Substitutions in a nanobody against a SWIM-type domain-containing protein

The surface our nanobody covers is a patch of helices and loops near the N terminus of a SWIM-type domain-containing protein from Actinomycetes, where leucines and phenylalanines lie among charged side chains. All the structures and outcomes here are computed, and no affinity has been measured.

The target: MTRFEPYVEELLDFLLKRLDEAGFERLLVHEPRRMYAPYIFSGGGRVEQRGLMFTGCRTCSRIPEGGFNVEAWPCAHVLRLTLRFADDPGHHPGWRPENALFASGRLIHPDDAEDKFRS

The starting nanobody: QVQLVESGGGLVQAGGSLRLSCTASGRVYFIRVFAWFRQAPGKERDRVSAIFWGFPYRWYHDSVKGRFTISRDNAKNTVYLQMNSLKPEDTAVYYCAAIVAGDGGEGRGYIYWGQGTQVTVSS

Folding the sequences together gives this model.
């Protein structure tokens, strides 16, 4: 089993320490999952389909007919749970629902999420 | 519907060990997370530990970190809480909980609770 990125475990630890029972339930419905997402790579005059493993919110991610929607973890629902703790030690200013990362037909690179949500 | 049955509670001297078990039955395929909670007399129920079903992330409350270990047996749909170096402050009713994804893709979750098992740690 592959471990999560450090920012994922940091945010899980932050919330699991602080949430009441209702918040705990909501967090765990939006649990982080290692997900595979295909993307189109274009370089050197060639087009290839590649894939990248990333940490996403399976509950918020959909693969609709003709495409897919992928939301990185933390999703907007998880980020919203952090707001009541915005003044707490260890809160990260990037933990806002408007900073949720999603792509339609493109992969969210793990580094993009790490940079945005790293404390 | 998921049913949870805890076992393994009892009376133990401070410094001792106990192992709790929680076995799930029913619609277990949809369980995403197992958790242990505890409730001491006169206090609100508090979270102790959690284990995610699909990957090796385990969470522990600071008051038990290093002393308690959560683990699972997927074949038996059973989660364990190994409690070492027990203190009188660990005295509580311990509850197993399972967080289950809703059928039909609504994105809702449900939490199911066991009946609880008493743990008493004497000085």
């Amino acid at each position: 089993m592959t471990r999560f990125e450090p920012y994922v475990e940091e945010l899980l630890d932050f919330l699991l320490k602080r949430l009441d029972e209702a918040g705990f339930e909501r967090l765990l419905v939006h649990e982080p999952r290692r997900m595979y997402a295909p993307y189109i790579f274009s370089g050197g005059g060639r087009v290839e389909q590649r894939g990248l493993m990333f940490t996403g919110c399976r509950t918020c991610s959909r693969i609709p007919e003709g495409g897919f929607n992928v939301e990185a973890w933390p999703c907007a629902h998880v980020l919203r749970l952090t707001l009541r703790f915005a003044d707490d030690p260890g809160h990260h200013p990037g933990w806002r629902p408007e900073n949720a990362l999603f792509a339609s037909g493109r992969l969210i690179h793990p580094d993009d999420a790490e940079d945005k949500f790293r404390s | 519907q998921v049913q949870l049955v805890e076992s393994g509670g009892g009376l133990v001297q401070a410094g001792g060990s106990l192992r709790l078990s929680c076995t799930a039955s029913g619609r277990v395929y949809f369980i995403r997370v197992f958790a242990w909670f505890r409730q001491a007399p006169g206090k609100e129920r508090d979270r102790v530990s959690a284990i995610f079903w699909g990957f090796p992330y385990r969470w522990y409350h600071d008051s038990v970190k290093g002393r308690f270990t959560i683990s699972r047996d997927n074949a038996k749909n059973t989660v364990y809480l190994q409690m070492n170096s027990l203190k009188p402050e660990d005295t509580a009713v311990y509850y197993c909980a399972a967080i289950v994804a809703g059928d039909g893709g609504e994105g809702r979750g449900y939490i199911y609770w066991g009946q609880g098992t008493q743990v008493t740690v004497s000085s």

Numbering runs sequentially along each chain, without an antibody scheme. In the starting model, the nanobody's CDR2 lies across the target's N-terminal loop and the helix carrying Leu12, Asp13 and Leu16, while CDR3 meets the helix carrying Glu25, Leu28 and Val29. In the framework, Arg45 forms a salt bridge with target Glu21, and Arg47 hydrogen-bonds to the target's backbone. Each round makes one substitution in the nanobody and compares the result with the running best.

We begin with isoleucine in place of Trp59, in CDR2, and the variant is predicted to bind far worse. The tryptophan rests against target Leu16, and without it the complex cannot be modelled reliably. Isoleucine is hydrophobic too, so the size or flatness of the ring probably matters.

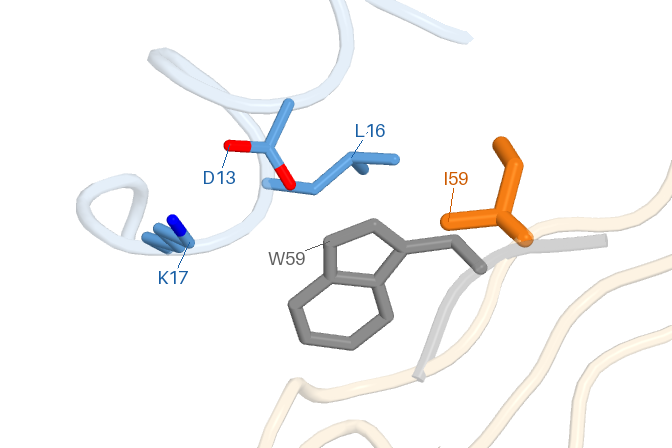
Isoleucine in place of Trp59 near target Asp13, Leu16 and Lys17, with the old side chain gray, the new one orange and target residues blue. Dashes in these pictures mark polar contacts in a single prediction; the text counts only contacts that most of the models share.

Asparagine in place of Trp59 also ranks far lower. Again there is no trustworthy arrangement of the two proteins to inspect. A small polar amide is presumably a poor cover for target Leu16, and the tryptophan stays.

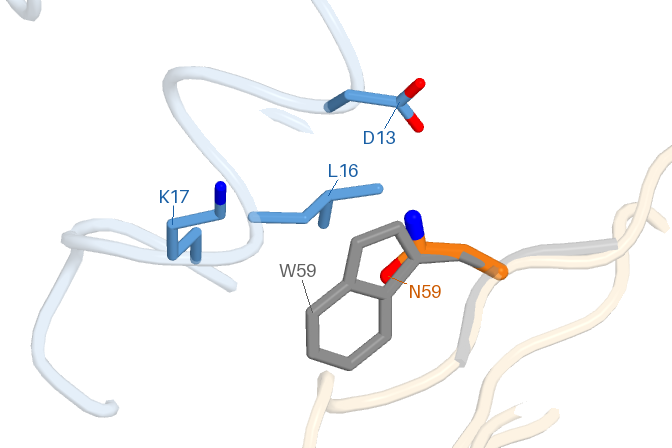
Asparagine in place of Trp59, laid onto the earlier pose near target Asp13, Leu16 and Lys17.

In CDR3, threonine in place of Ile111 is expected to hurt badly. The isoleucine lies against target Glu25, whose side chain has a nonpolar stem beneath its charge. Threonine keeps the branched shape but is smaller and more polar, and the binding mode becomes uncertain. That single contact hardly explains so large a drop.

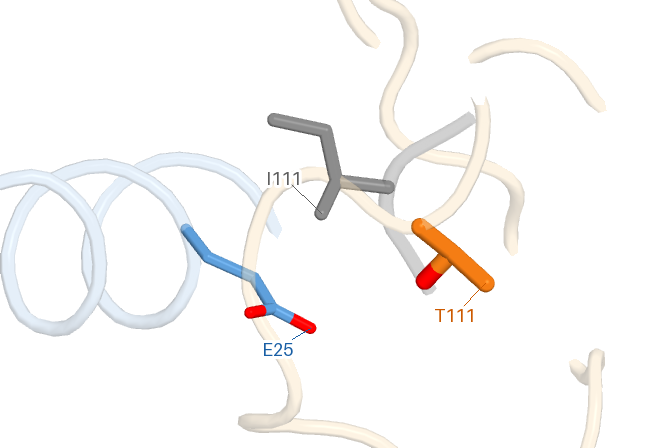
Threonine in place of Ile111, laid onto the earlier pose beside target Glu25.

With isoleucine in place of Phe55, in CDR2, the nanobody is predicted to bind better. The phenylalanine touches target Phe4 and Pro32; isoleucine keeps both and adds Arg33 and Arg34. The nanobody's Gly54 gains a backbone-to-backbone hydrogen bond with target Arg34, and its Pro56 trades target Met1 for Phe4. A less bulky side chain may let the loop settle closer. This becomes the running best.

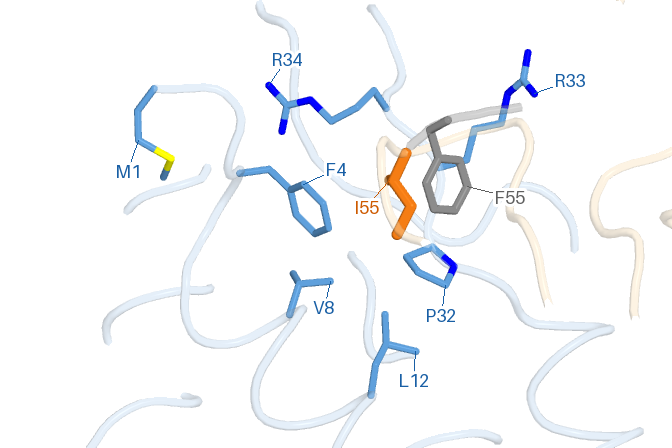
Isoleucine in place of Phe55, among target Phe4, Pro32, Arg33 and Arg34.

Next comes isoleucine in place of Gly109, in CDR3, which is predicted to be beneficial. Glycine only grazes target Val29, whereas isoleucine sits against Glu25, Leu28 and Val29, plausibly covering nonpolar helix surface that was left open. Contacts change elsewhere too: the nanobody's Asp62 gains a salt bridge with target Lys17, while its Ile99 gives up Val29. We carry Ile109 forward with Ile55.

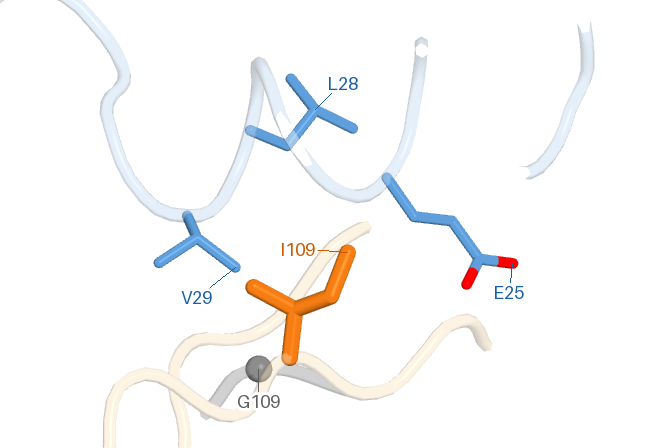
Isoleucine in place of Gly109 beside target Glu25, Leu28 and Val29, with the old binder laid onto the new pose.

Alanine in place of Gly105, also in CDR3, is predicted to be neutral. The glycine has no consistent partner on the target, and the added methyl group merely brushes target Arg62. The position seems peripheral, and we keep glycine.

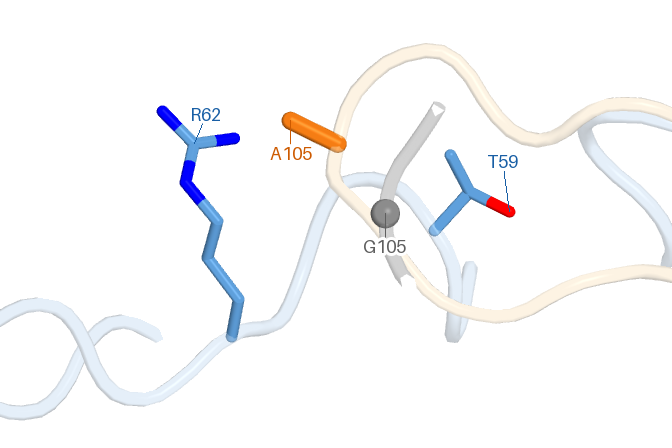
Alanine in place of Gly105, near target Thr59 and Arg62.

Leucine in place of Phe52, in CDR2, ranks far lower. In the running best, the ring spans target Leu16, Leu28 and Pro32, but leucine makes only glancing contact with Glu31 and Pro32. The nanobody also loses the hydrogen bonds from Gly54 to target Arg34 and from Tyr57 to the side chain of target Asp13, despite a new salt bridge between its Lys65 and that aspartate. Leucine appears too small to bridge this space.

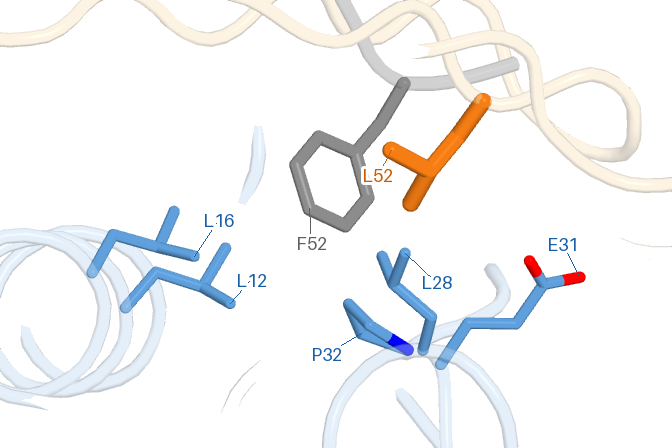
Leucine in place of Phe52, among target Leu16, Leu28, Glu31 and Pro32.

Isoleucine in place of Trp59, now alongside Ile55 and Ile109, is once more predicted to bind far worse. With the ring gone from target Leu16, the model again finds no dependable placement. The gains elsewhere apparently cannot compensate for the tryptophan.

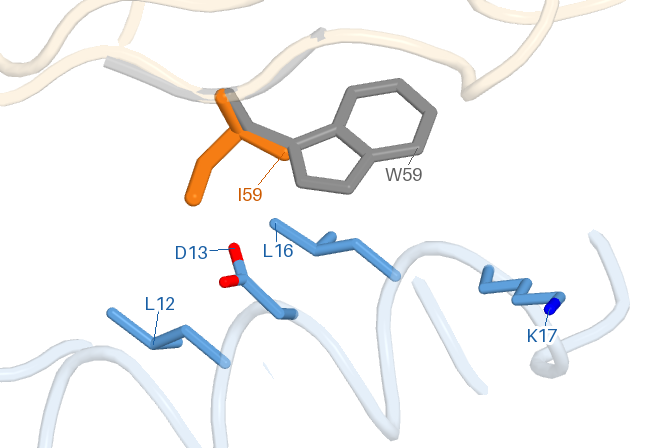
Isoleucine in place of Trp59, laid onto the earlier pose near target Leu12, Asp13, Leu16 and Lys17.

For glutamine in place of Tyr57, in CDR2, the prediction is strongly deleterious. Tyrosine lies against target Glu9, Leu12 and Leu16 and hydrogen-bonds to both the side chain and backbone of Asp13. Glutamine can form hydrogen bonds but lacks the broad ring, which may be why no convincing complex emerges.

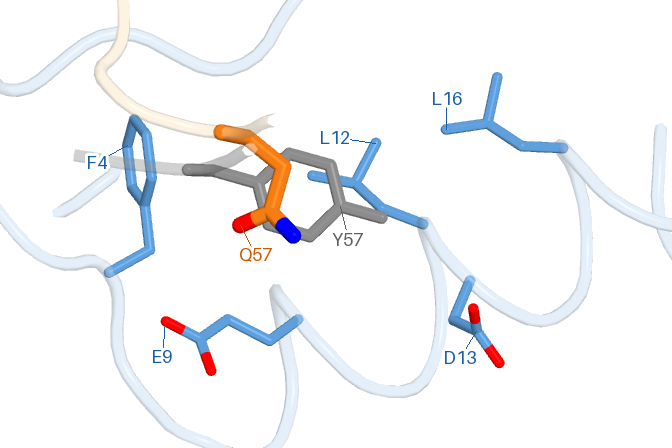
Glutamine in place of Tyr57, near target Glu9, Leu12, Asp13 and Leu16.

Methionine in place of Ile55 ranks higher. Isoleucine is by now touching target Pro32, Arg33 and Arg34; methionine keeps Arg34 and reaches Arg3 and Phe4 in the N-terminal loop, where the nanobody's Pro56 also picks up Arg3. The variant gains even though Gly54 loses its backbone hydrogen bond and Phe52 loses target Leu16 and Leu28. A long, flexible chain may fit here more easily than either a branched one or the original ring. The running best now carries Met55 and Ile109.

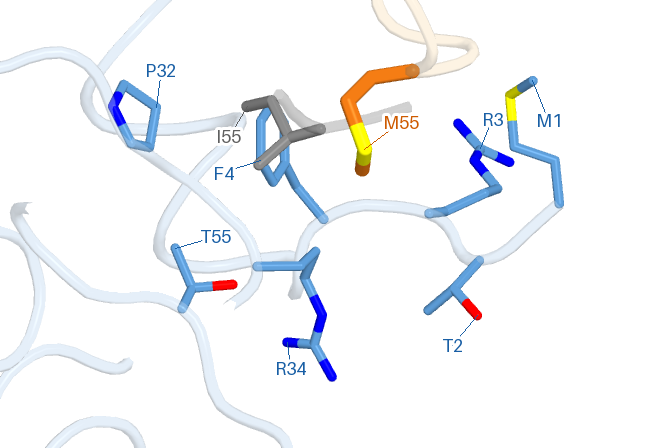
Methionine in place of Ile55, among target Arg3, Phe4, Pro32 and Arg34.

Back in CDR3, tyrosine in place of Ile99 is expected to hurt. Isoleucine contacts target Leu28, and tyrosine keeps that while adding Phe24 and a hydrogen bond to Glu21. But the framework's contacts rearrange: Phe37 loses target Phe24, Arg45 cedes its salt bridge with Glu21 to Arg47, and Arg47 loses its hydrogen bond to the backbone of target Leu19. The larger side chain seems to compete with its neighbours for the same partners, so Ile99 stays.

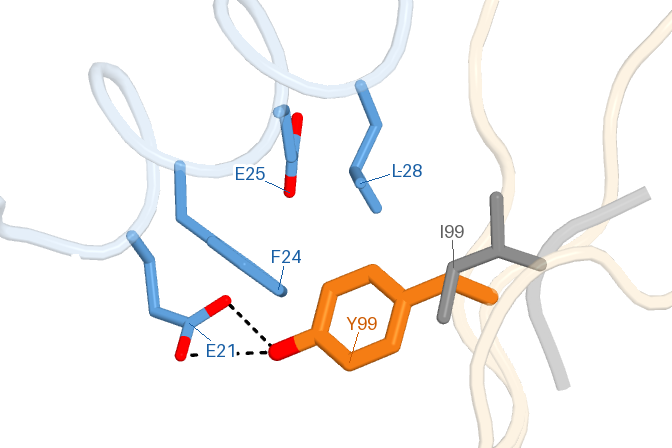
Tyrosine in place of Ile99, beside target Glu21, Phe24 and Leu28.

With arginine in place of Ile111, the design is predicted to bind far worse. A positive charge near target Glu25 might look attractive, yet the isoleucine's contact gives way to a complex too uncertain to interpret. Taken with threonine, this suggests that the position needs a compact nonpolar side chain, perhaps partly to support CDR3 itself.

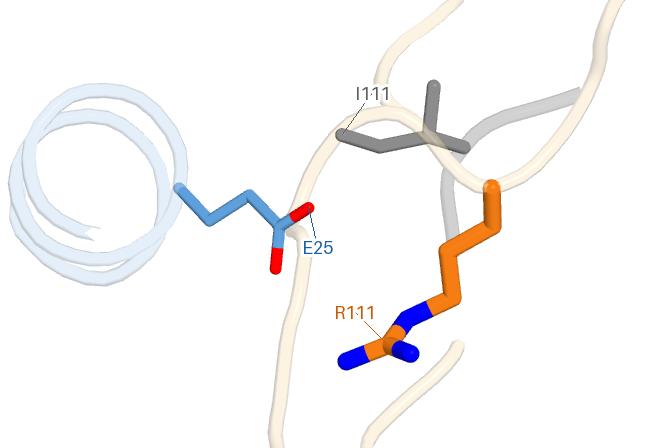
Arginine in place of Ile111, laid onto the earlier pose beside target Glu25.

Phenylalanine in place of Tyr57 ranks lower. Only the hydroxyl is removed, and the ring still meets target Phe4, Glu9 and Leu12, but both hydrogen bonds to Asp13 and the contact with Leu16 disappear. The nanobody's Trp59 gains a hydrogen bond to that aspartate, apparently not enough. The loss is milder than with glutamine, suggesting that ring and hydroxyl both contribute.

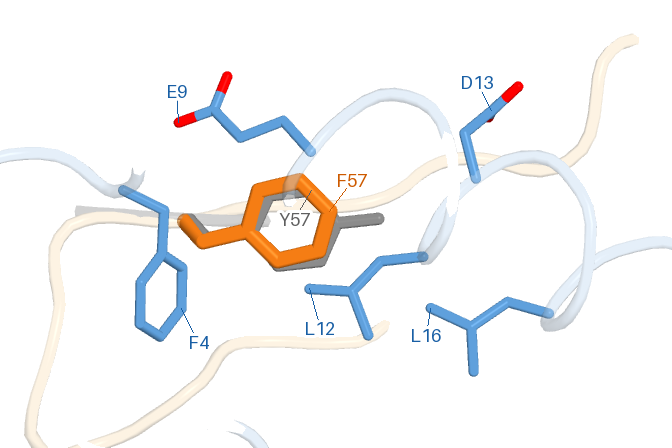
Phenylalanine in place of Tyr57, among target Phe4, Glu9, Leu12, Asp13 and Leu16.

Aspartate in place of Ile99 is predicted to be strongly deleterious. The contact with target Leu28 goes, with nothing consistent to replace it, and the nanobody shifts. Its Arg45 loses the salt bridge, and its Asp46 ends up near the like charge of target Glu21. A carboxylate is probably ill suited to a nonpolar spot on an otherwise acidic helix.

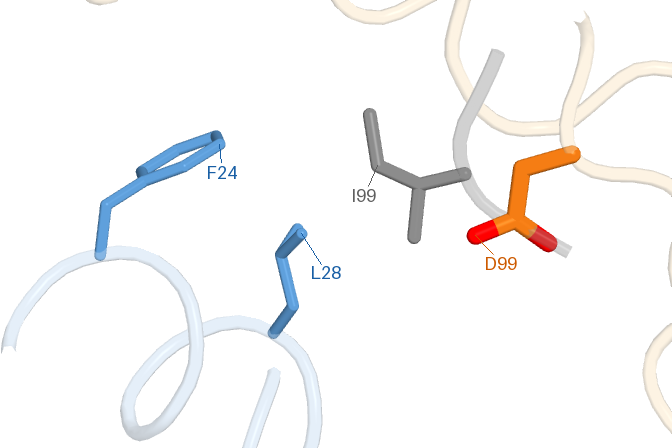
Aspartate in place of Ile99, near target Phe24 and Leu28.

Leucine in place of Phe52, this time with Met55 present, again ranks far lower. Here the ring touches target Leu12 and Pro32, while leucine only skims Leu16 and Leu28. The nanobody's Tyr57 loses target Leu16 and both hydrogen bonds to Asp13. Since Tyr57 suffers in both backgrounds, Phe52 may help hold it in position.

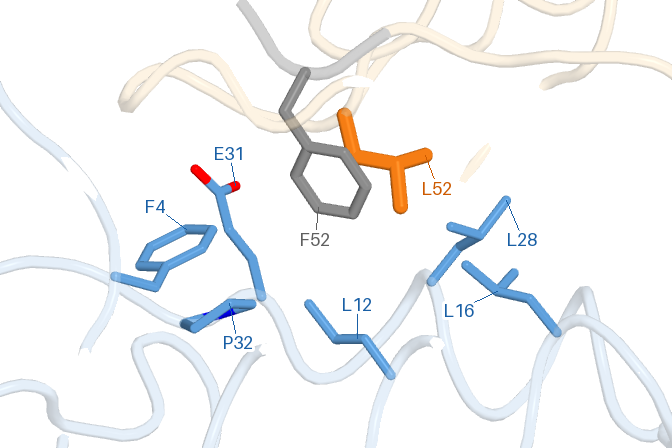
Leucine in place of Phe52, among target Leu12, Leu16, Leu28 and Pro32.

Isoleucine in place of Tyr57 is expected to hurt greatly. It retains target Phe4 and Leu12 but loses Glu9, Leu16 and the hydrogen bonds to Asp13. The nanobody moves, and its Arg45 salt bridge breaks. With neither ring nor hydroxyl, a hydrophobic side chain seems insufficient here.

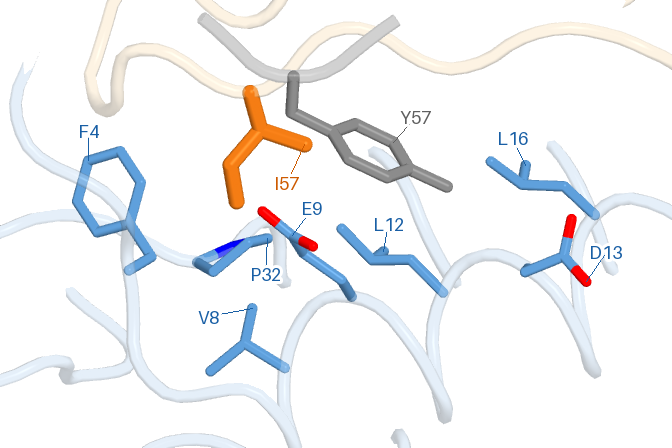
Isoleucine in place of Tyr57, among target Phe4, Glu9, Leu12, Asp13 and Leu16.

With asparagine in place of Ile109, the nanobody is predicted to bind worse. Asparagine keeps target Val29 and hydrogen-bonds to the backbone of Leu28, but no longer lies against Glu25 or Leu28. As with the original glycine, less of the helix is covered, and one hydrogen bond apparently does not make up for it. We keep Ile109.

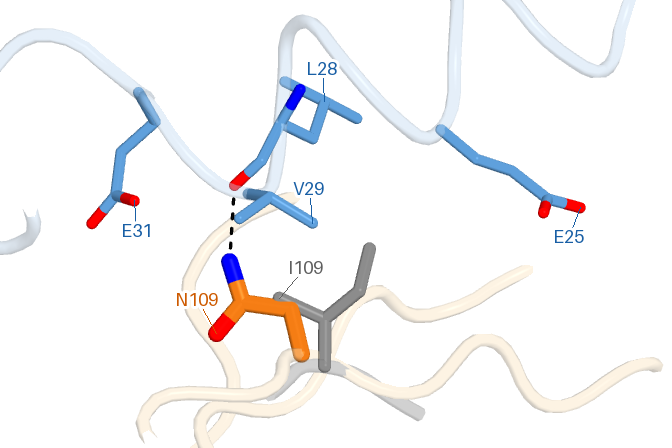
Asparagine in place of Ile109, beside target Glu25, Leu28 and Val29.

Arginine in place of Gly54, in CDR2, ranks about the same. Both residues make only marginal contact with target Met1, so the long side chain seems to find no useful partner. The running best is unchanged.

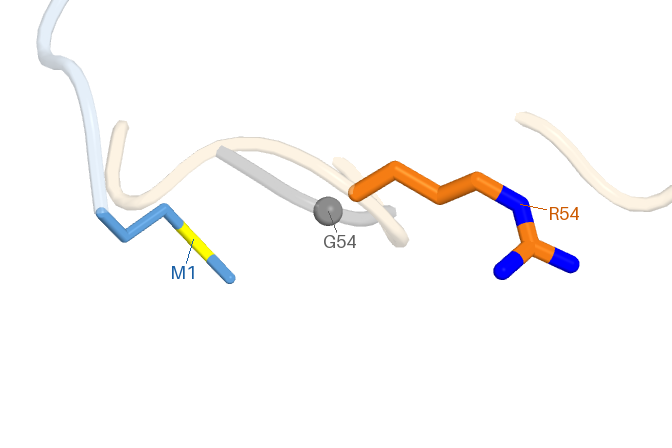
Arginine in place of Gly54, near target Met1.

The best design overall therefore has methionine in place of Phe55 and isoleucine in place of Gly109. It is predicted to bind far better than the start, although its modelled interface earns only moderate confidence.

Its sequence: QVQLVESGGGLVQAGGSLRLSCTASGRVYFIRVFAWFRQAPGKERDRVSAIFWGMPYRWYHDSVKGRFTISRDNAKNTVYLQMNSLKPEDTAVYYCAAIVAGDGGEGRIYIYWGQGTQVTVSS

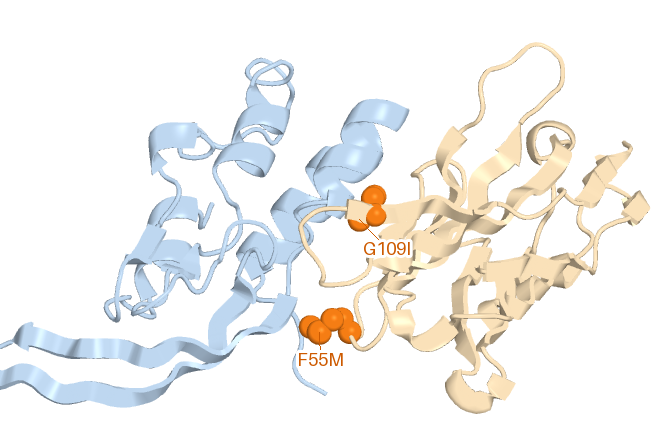
The whole final complex, with the target pale blue, the nanobody pale orange and the side chains that differ from the start as orange spheres.

So what does this target want from a binder? Around its Leu12, Asp13, Leu16 and Pro32, the predictions favor aromatic side chains in CDR2: Phe52, Trp59 and Tyr57, complete with its hydrogen-bonding hydroxyl. Toward target Arg3, Phe4 and Arg34, they favor a flexible methionine at nanobody position 55. Along target Glu25, Leu28 and Val29, they favor compact hydrophobic side chains, the nanobody's Ile99, Ile109 and Ile111. The framework's Arg45, Arg47 and Asp62 supply polar contacts in the model, though none is tested by substitution, and positions 54 and 105 appear indifferent to the changes tried. The predictions argue against shrinking the CDR2 rings at 52, 57 and 59, crowding position 99, or giving the three CDR3 isoleucines polar or charged replacements, even when a target glutamate lies invitingly close.